Editing a nanobody against a DUF1652 protein

The target is a DUF1652 domain-containing protein from Pseudomonadaceae.

Target sequence: MNRLTFAKALELMKLHFHPFGFEATLETPTSLLVRVFDLTTGDTLLTVTGIRCSTAPSLDDVERIIRTVESDLEVILEDRIPRAM

Starting nanobody, numbered sequentially along the chain: EVQLVESGGGLVQPGGSLRLSCAASGFDSSDSGMSWVRQAPGKGLEWVATINSVGSYTDYVDSVKGRFTISRDNAKKSLYLQMNSLRAEDTAVYYCAKSVLTGSGDWSHFRGQGTLVTVSS

Modelled complex:
Amino acid sequence: MNRLTFAKALELMKLHFHPFGFEATLETPTSLLVRVFDLTTGDTLLTVTGIRCSTAPSLDDVERIIRTVESDLEVILEDRIPRAM
Amino acid sequence: EVQLVESGGGLVQPGGSLRLSCAASGFDSSDSGMSWVRQAPGKGLEWVATINSVGSYTDYVDSVKGRFTISRDNAKKSLYLQMNSLRAEDTAVYYCAKSVLTGSGDWSHFRGQGTLVTVSS
Repeated sequence: MNRLTFAKALELMKLHFHPFGFEATLETPTSLLVRVFDLTTGDTLLTVTGIRCSTAPSLDDVERIIRTVESDLEVILEDRIPRAM
Repeated sequence: EVQLVESGGGLVQPGGSLRLSCAASGFDSSDSGMSWVRQAPGKGLEWVATINSVGSYTDYVDSVKGRFTISRDNAKKSLYLQMNSLRAEDTAVYYCAKSVLTGSGDWSHFRGQGTLVTVSS
């Protein structure tokens, strides 16, 4: 099975990013907006827009989106020098 | 290593035109939304325009609508900004960026070195 419902793809991405909060919305049928946030405070850590996506993503699409968002999140987290978490 | 390199800036008279280019390397830019942001002398960063990964959606700050056009060529890993009817208030360093925004609204992690546009009356 090469295709997922968007809801299933979102579920997989949310699970991957736990314990961060993860939300994603299709901006258009071909592009995705993602918000990663702190589950405890609700504070947004980053928003990524314009990510290539479809209404029925493959597992490869999910992996690619995860890698893109993880890479960007790591940059942001490195800039957050240690504090109480 | 992610690199974004802007070019095409210069000195232009009001009402003139410039075309900015941005070369992307070190990542698969065809999977990313891209933006132009600018910084006027002594000011903070201002978002100018955004284009999604496939180029099917664009958006602009109100002050440049109808004058600026963002475009991309994914085969060449390039982003463009066509600037027409330039005004003195368009004077700024223009940065190409991935469309990633921090919770504080900061673009600084994901942009190039910039190219200077001076519109002199």

All structures and effects on binding described here are computed predictions, and none has been checked by experiment.

Problem: In the binder's CDR3 loop, Gly103 makes a backbone hydrogen bond with target Leu45, while Phe110 rests against Asp72, Val75 and Ile76 on a target helix. What do Gly103Thr and Phe110His do together?

Solution: The variant is inferior to the start by the score, and it cannot be placed reliably on the target. Histidine may be too polar for the helix patch, or threonine too restrictive for the loop. The starting design stays.

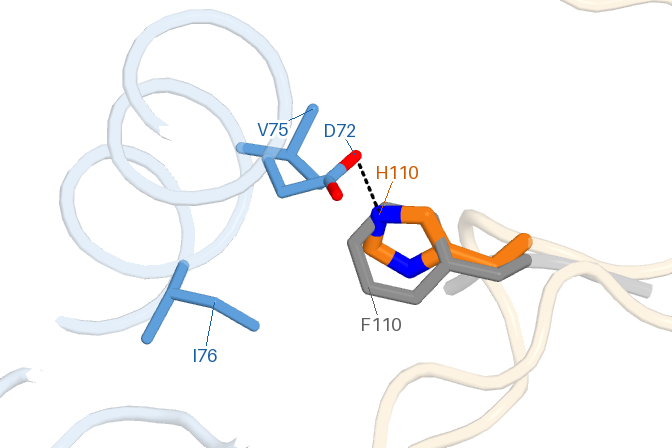
Phe110His beside target Asp72, Val75 and Ile76, with the old side chain gray, the new one orange and target residues blue. The close-ups each come from a single predicted structure, whose polar contacts are dashed; the discussion ignores those that don't recur across predictions.

Problem: Binder Ser53, in CDR2, hydrogen-bonds to the backbone of target Gly50 and Arg52 and lies against that arginine. How does Ser53Asn fare?

Solution: It is inferior by the score and is dropped. No dependable bound arrangement emerges. Asparagine can also form hydrogen bonds, but it is probably too long for a site so near the target's backbone.

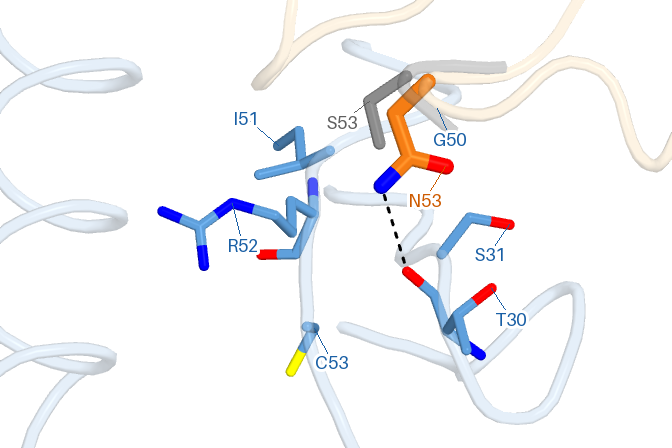
Ser53Asn with target Gly50, Ile51 and Arg52.

Problem: Binder Ser32, in CDR1, only grazes target Gly50. What happens with Ser32Tyr?

Solution: This variant is superior by the score and becomes the best design so far. Tyr32 reaches Thr68 on the target helix. The ring likely helps by covering surface that serine is too short to reach.

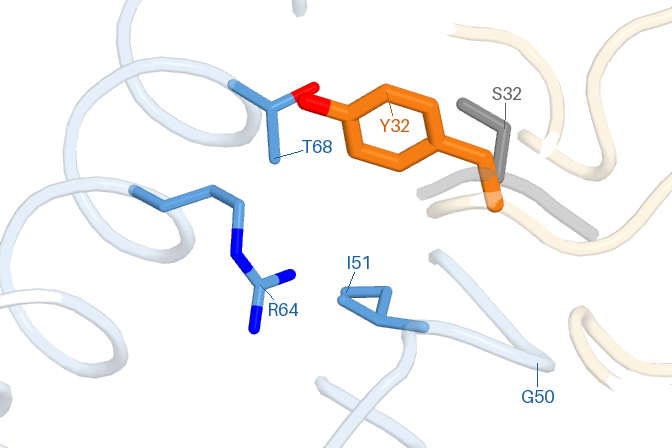
Ser32Tyr with target Gly50, Ile51, Arg64 and Thr68.

Problem: Binder Phe110 lies against target Asp72, Val75 and Ile76. What is the effect of adding a hydroxyl through Phe110Tyr?

Solution: By the score the variant is inferior, so phenylalanine stays. Tyrosine hydrogen-bonds to the backbone of target Asp72 and still touches Val75, but loses Ile76. Binder His109 also loses its contact with Val75. Satisfying the hydroxyl seems to cost more nonpolar packing than the bond is worth.

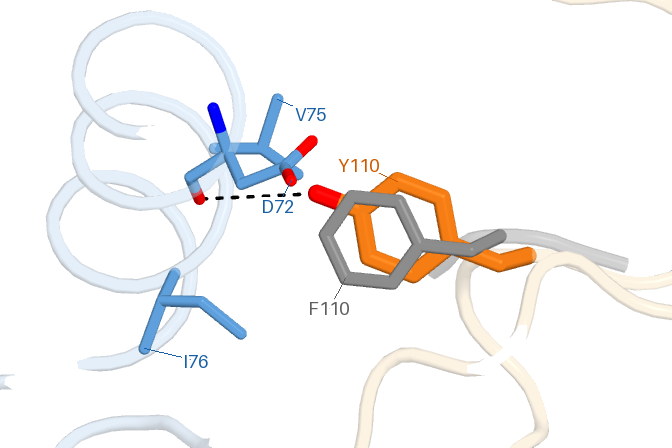
Phe110Tyr with target Asp72, Val75 and Ile76.

Problem: Binder Ser56, in CDR2, brushes target Thr28 and Thr30, and binder Thr102, in CDR3, sits against target Ile76. What comes of Ser56Asp with Thr102Val?

Solution: The pair is far superior by the score, and both edits carry forward. Asp56 only skims target Thr30, Val102 keeps the Ile76 contact, and binder His109 loses target Val75, so the contacts hardly explain the gain. Swapping threonine's hydroxyl for a methyl plausibly suits the nonpolar Ile76, but neither edit is tested alone.

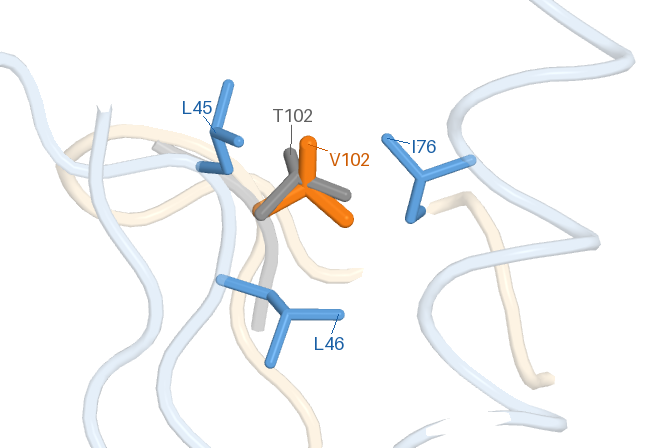
Thr102Val with target Leu45, Leu46 and Ile76.

Problem: Binder Val54 touches Thr30 in a target loop, and binder Leu101 pairs its backbone with Thr47 in a target strand. How do Val54Gln and Leu101Ile compare?

Solution: The result is superior by the score and is now the best design so far. Gln54 lies against target Arg52, and Ile101 adds packing on Thr47 while keeping the backbone bond. Binder His109 stops packing against target Asp79. Isoleucine branches close to the backbone and favors a strand shape, which may help, though the credit could belong to either edit.

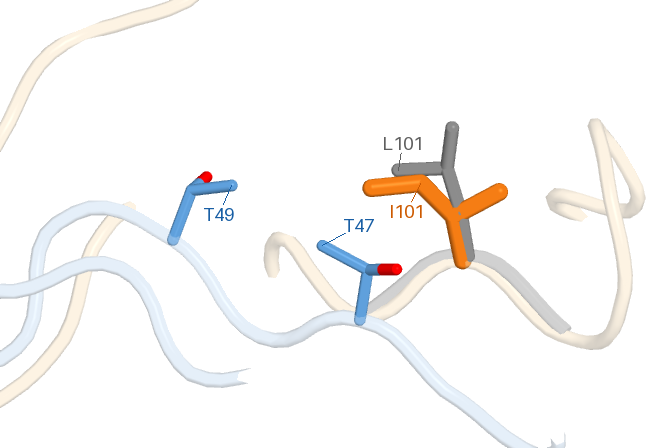
Leu101Ile with target Thr47 and Thr49.

Problem: Binder Ser53 bonds to the backbone of target Gly50 and Arg52. Binder Lys98 forms a hydrogen bond with target Thr68 and a salt bridge with Asp72. What follows from Ser53Ile plus Lys98Ser?

Solution: This pair is far inferior by the score and is set aside. The model cannot settle on a placement. Isoleucine may crowd the target strand, and serine has neither the reach nor the charge to replace lysine's salt bridge.

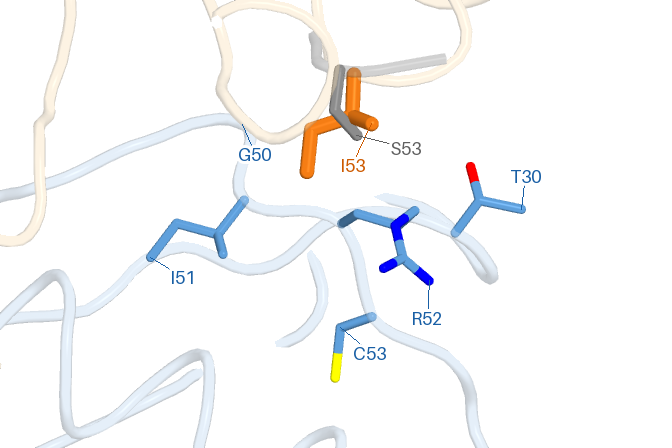
Ser53Ile laid onto the earlier design's pose, with target Gly50, Ile51 and Arg52.

Problem: Binder Lys98 engages target Thr68 and Asp72, while binder Ile101 bonds and packs with target Thr47. What do Lys98Ile and Ile101Pro bring?

Solution: They are far inferior by the score, and neither is kept. With no trustworthy complex to inspect, chemistry offers two suspects: isoleucine cannot form a salt bridge, and proline lacks the backbone NH used in strand pairing.

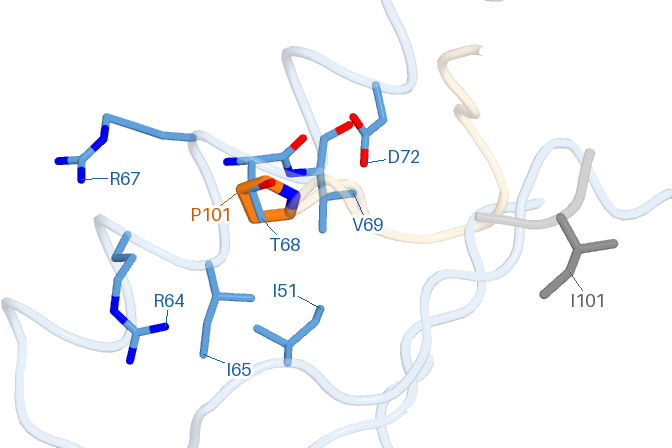
The Ile101Pro variant laid onto the earlier design's pose, with target residues including Ile51, Thr68 and Asp72.

Problem: Binder Gly33 shares a backbone hydrogen bond with target Gly50, and binder Gln54 leans on target Arg52. What if both become alanine, through Gly33Ala and Gln54Ala?

Solution: By the score, this is far inferior to the best design so far. Ala33 keeps the bond and presses against Gly50, while Ala54 has no lasting target contact. Binder Tyr32 gains a hydrogen bond to target Thr68, but binder Asp31 loses target Arg64 and binder Asn52 loses target Ser31. Either edit could be nudging the neighboring loops out of position.

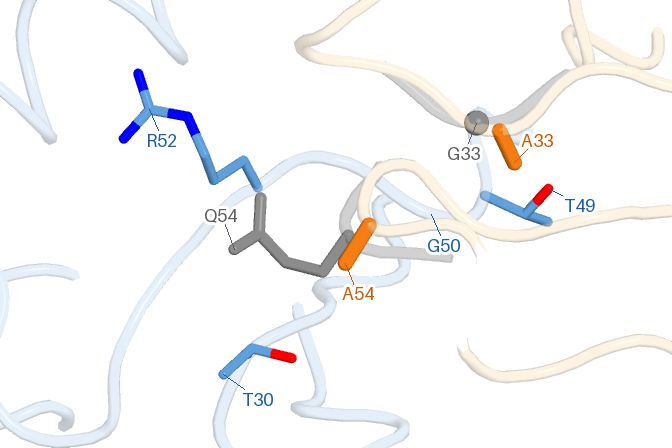
Gly33Ala and Gln54Ala with target Thr30, Thr49, Gly50 and Arg52.

Problem: Binder Gly33 and Ser99 pair with the backbones of target Gly50 and Thr49, respectively. How does the design respond to Gly33Glu and Ser99Phe?

Solution: The variant is far inferior by the score and goes no further. Its position on the target is uncertain. Both edits add bulk where the two backbones meet, so crowding is a reasonable guess.

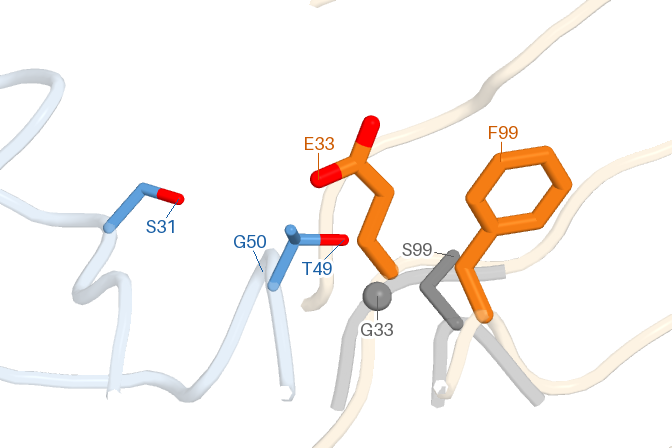
Ser99Phe and Gly33Glu with target Ser31, Thr49 and Gly50.

Problem: Binder Asp31 makes a backbone bond and a salt bridge with target Arg52 and touches Arg64. Binder Gly103 bonds to the backbone of target Leu45. Where do Asp31Tyr and Gly103Leu lead?

Solution: The combination is far inferior by the score and is discarded. Tyr31 keeps the backbone bond and touches both arginines, but the salt bridge is gone. Leu103 loses its bond and only grazes target Thr44 and Leu45. Binder Asn52 also loses its bond to target Ser31, and binder Ile101 its packing on target Thr47. Lost charge pairing and looser strand pairing may both contribute.

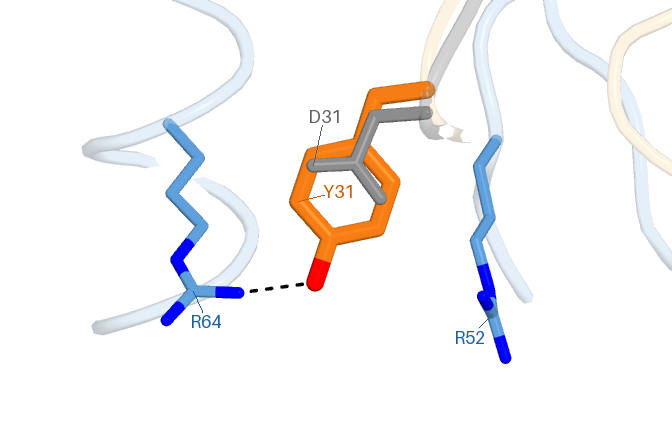
Asp31Tyr with target Arg52 and Arg64.

Problem: Binder Ile101 bonds and packs with target Thr47, and binder Gly103 pairs with target Leu45. What is the effect of Ile101Glu with Gly103Thr?

Solution: Far inferior by the score, this variant is not kept. Glu101 retains the backbone bond without the packing. Thr103 loses its bond and just brushes target Thr44, Leu45 and Arg80. Binder His109 regains target Asp79, apparently too little to offset a looser fit along the strand.

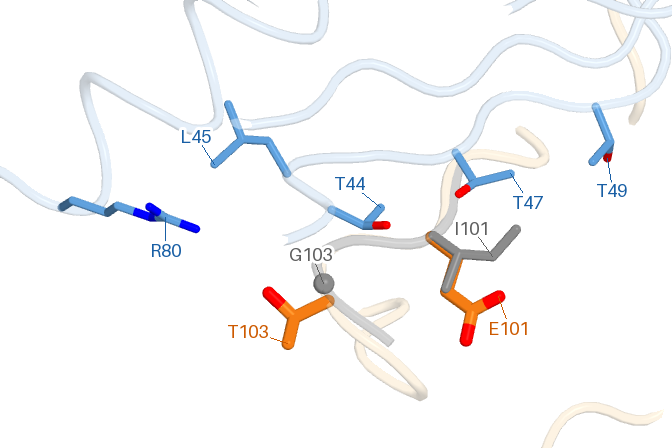
Ile101Glu and Gly103Thr with target Thr44, Leu45, Thr47, Thr49 and Arg80.

Problem: Binder Phe110 still covers target Asp72, Val75 and Ile76. How does Phe110Tyr fare now that CDR2 and CDR3 have changed?

Solution: Here it is far inferior by the score, and Phe110 remains. Tyrosine bonds to and rests on Asp72, leaving both Val75 and Ile76. Since this is the only edit, it suggests that covering those nonpolar residues matters more than an added hydrogen bond.

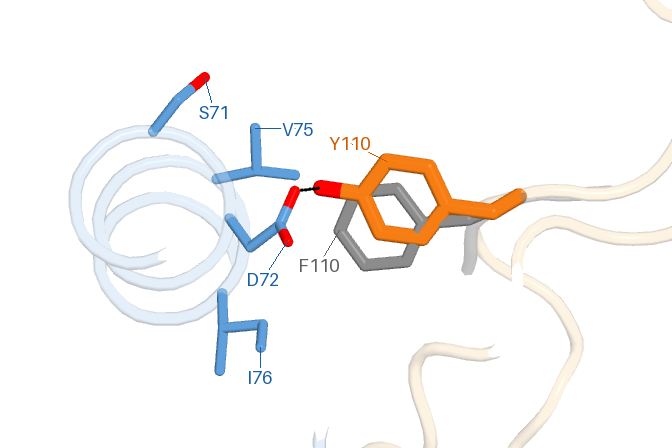
Phe110Tyr with target Ser71, Asp72, Val75 and Ile76.

Problem: Binder Tyr57, in CDR2, lies against target Thr28. What does Tyr57Asp do?

Solution: The two designs are about level by the score, so tyrosine stays. Aspartate still touches Thr28, although binder Asn52 loses its hydrogen bond to target Ser31. This contact does not appear to need an aromatic ring.

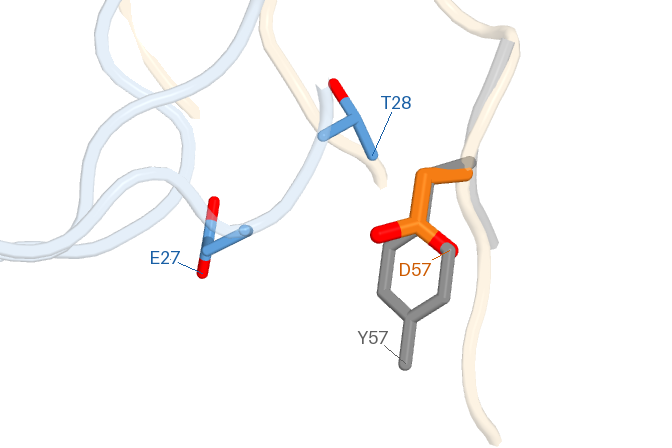
Tyr57Asp with target Glu27 and Thr28.

Problem: Binder Tyr32 now touches target Ile51 and Thr68, and binder Phe110 meets target Asp72, Val75 and Ile76. What happens with Tyr32Phe and Phe110Leu?

Solution: Together they are far inferior by the score, and both are dropped. Phe32 keeps Thr68 but loses Ile51, and Leu110 makes no consistent target contact. Binder His109 picks up target Val75, while binder Ile101 stops packing against target Thr47. Leucine may lack the ring's reach, though the missing hydroxyl at binder position 32 could also matter.

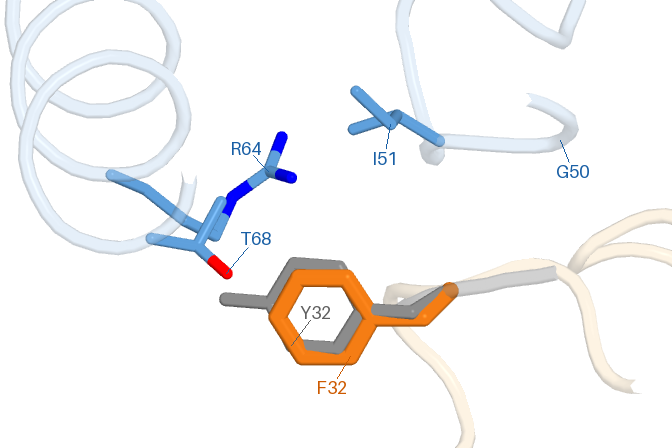
Tyr32Phe with target Gly50, Ile51, Arg64 and Thr68.

Problem: Binder Val102 touches target Ile76. How does a much larger side chain, Val102Trp, compare?

Solution: It is roughly equal by the score, and valine is retained. Tryptophan spreads across target Leu45, Leu46, Leu73, Ile76, Leu77 and Arg80, and binder Val100 gains contact with Leu46. There seems to be room here, but the contacts do not explain why filling it brings no predicted benefit.

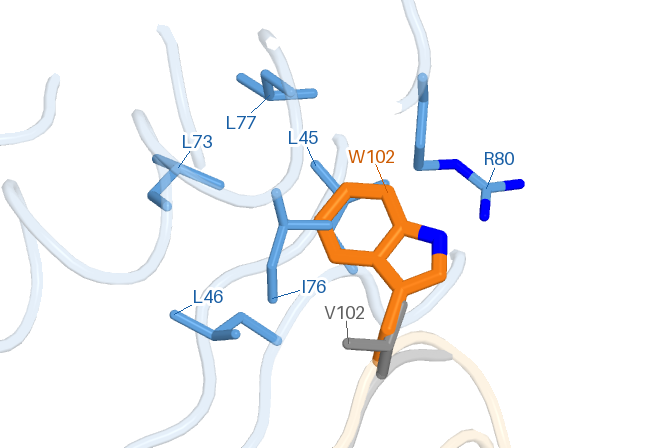
Val102Trp with target Leu45, Leu46, Leu73, Ile76, Leu77 and Arg80.

Problem: Binder Gly33 pairs with target Gly50, and binder Val102 rests on target Ile76. What comes of Gly33Ser with Val102Leu?

Solution: This variant is far inferior by the score and is left behind, with no reliable bound structure. Because binder position 102 accepts even tryptophan, suspicion falls on replacing the glycine, although the pair cannot prove it.

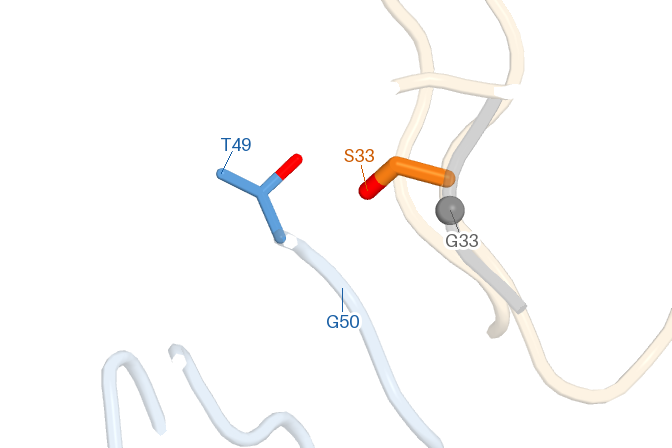
Gly33Ser with target Thr49 and Gly50.

Problem: Binder Tyr32 contacts target Ile51 and Thr68, and its neighbor Gly33 bonds with target Gly50. What do Tyr32Ser and Gly33Ala change?

Solution: By the score they are far inferior, leaving the best design so far in place. Ser32 only skims the target strand, while Ala33 presses on Gly50 and bonds to the backbones of both Thr49 and Gly50. Binder Asn52 and Lys98 lose their hydrogen bonds to target Ser31 and Thr68, and binder Ile101 loses its packing on target Thr47. Giving up the helpful tyrosine probably explains part of the drop.

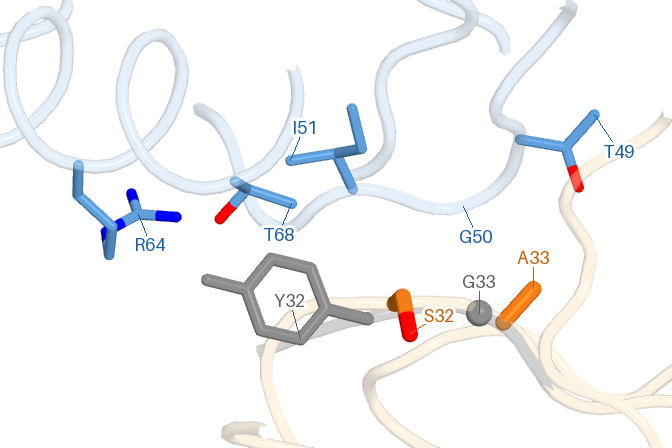
Gly33Ala and Tyr32Ser with target Thr49, Gly50, Ile51, Arg64 and Thr68.

Problem: In the best design so far, Asp56 hydrogen-bonds to target Thr30, and binder Ser99 pairs with the backbone of target Thr49. How do Asp56Tyr and Ser99Tyr fare?

Solution: The pair is far inferior by the score and is not adopted. No convincing placement is found. As in the variant containing Ser99Phe, a ring may obstruct strand pairing, but losing the aspartate's bond could contribute too.

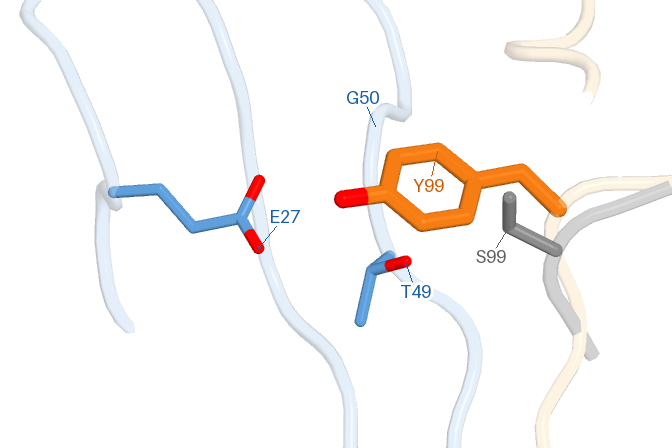
Ser99Tyr with target Glu27, Thr49 and Gly50.

The best design overall carries Ser32Tyr, Val54Gln, Ser56Asp, Leu101Ile and Thr102Val. It is far superior to the start by the score, and its interface is predicted with confidence.

Final sequence: EVQLVESGGGLVQPGGSLRLSCAASGFDSSDYGMSWVRQAPGKGLEWVATINSQGDYTDYVDSVKGRFTISRDNAKKSLYLQMNSLRAEDTAVYYCAKSVIVGSGDWSHFRGQGTLVTVSS

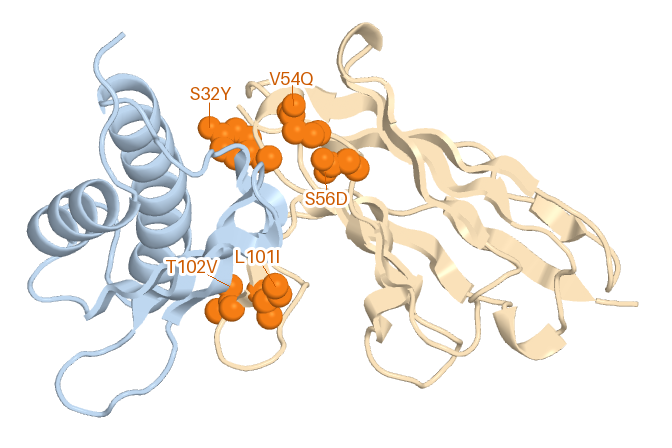
The final complex, with the target pale blue, the binder pale orange and side chains that differ from the start as orange spheres.

The predictions favor a binder that pairs its backbone with the target's stretch from Leu45 to Arg52, using binder positions 31, 33, 53, 99, 101 and 103. They favor keeping glycine at 33 and 103 and serine at 53 and 99, although only position 53 is tested alone. They also favor designs that keep the salt bridges from binder Asp31 to target Arg52 and from binder Lys98 to target Asp72.

Against the target helix, the preferred binder residues are tyrosine at 32, reaching Thr68, and phenylalanine at 110, covering Val75 and Ile76. Nonpolar Ile101 and Val102 and polar Gln54 and Asp56 complete the favored binder, with their individual contributions unresolved. Binder positions 57 and 102 show some latitude.

The predictions argue against bulk or proline where the backbones meet, against removing the paired charges, and against a hydroxyl on the ring at binder position 110.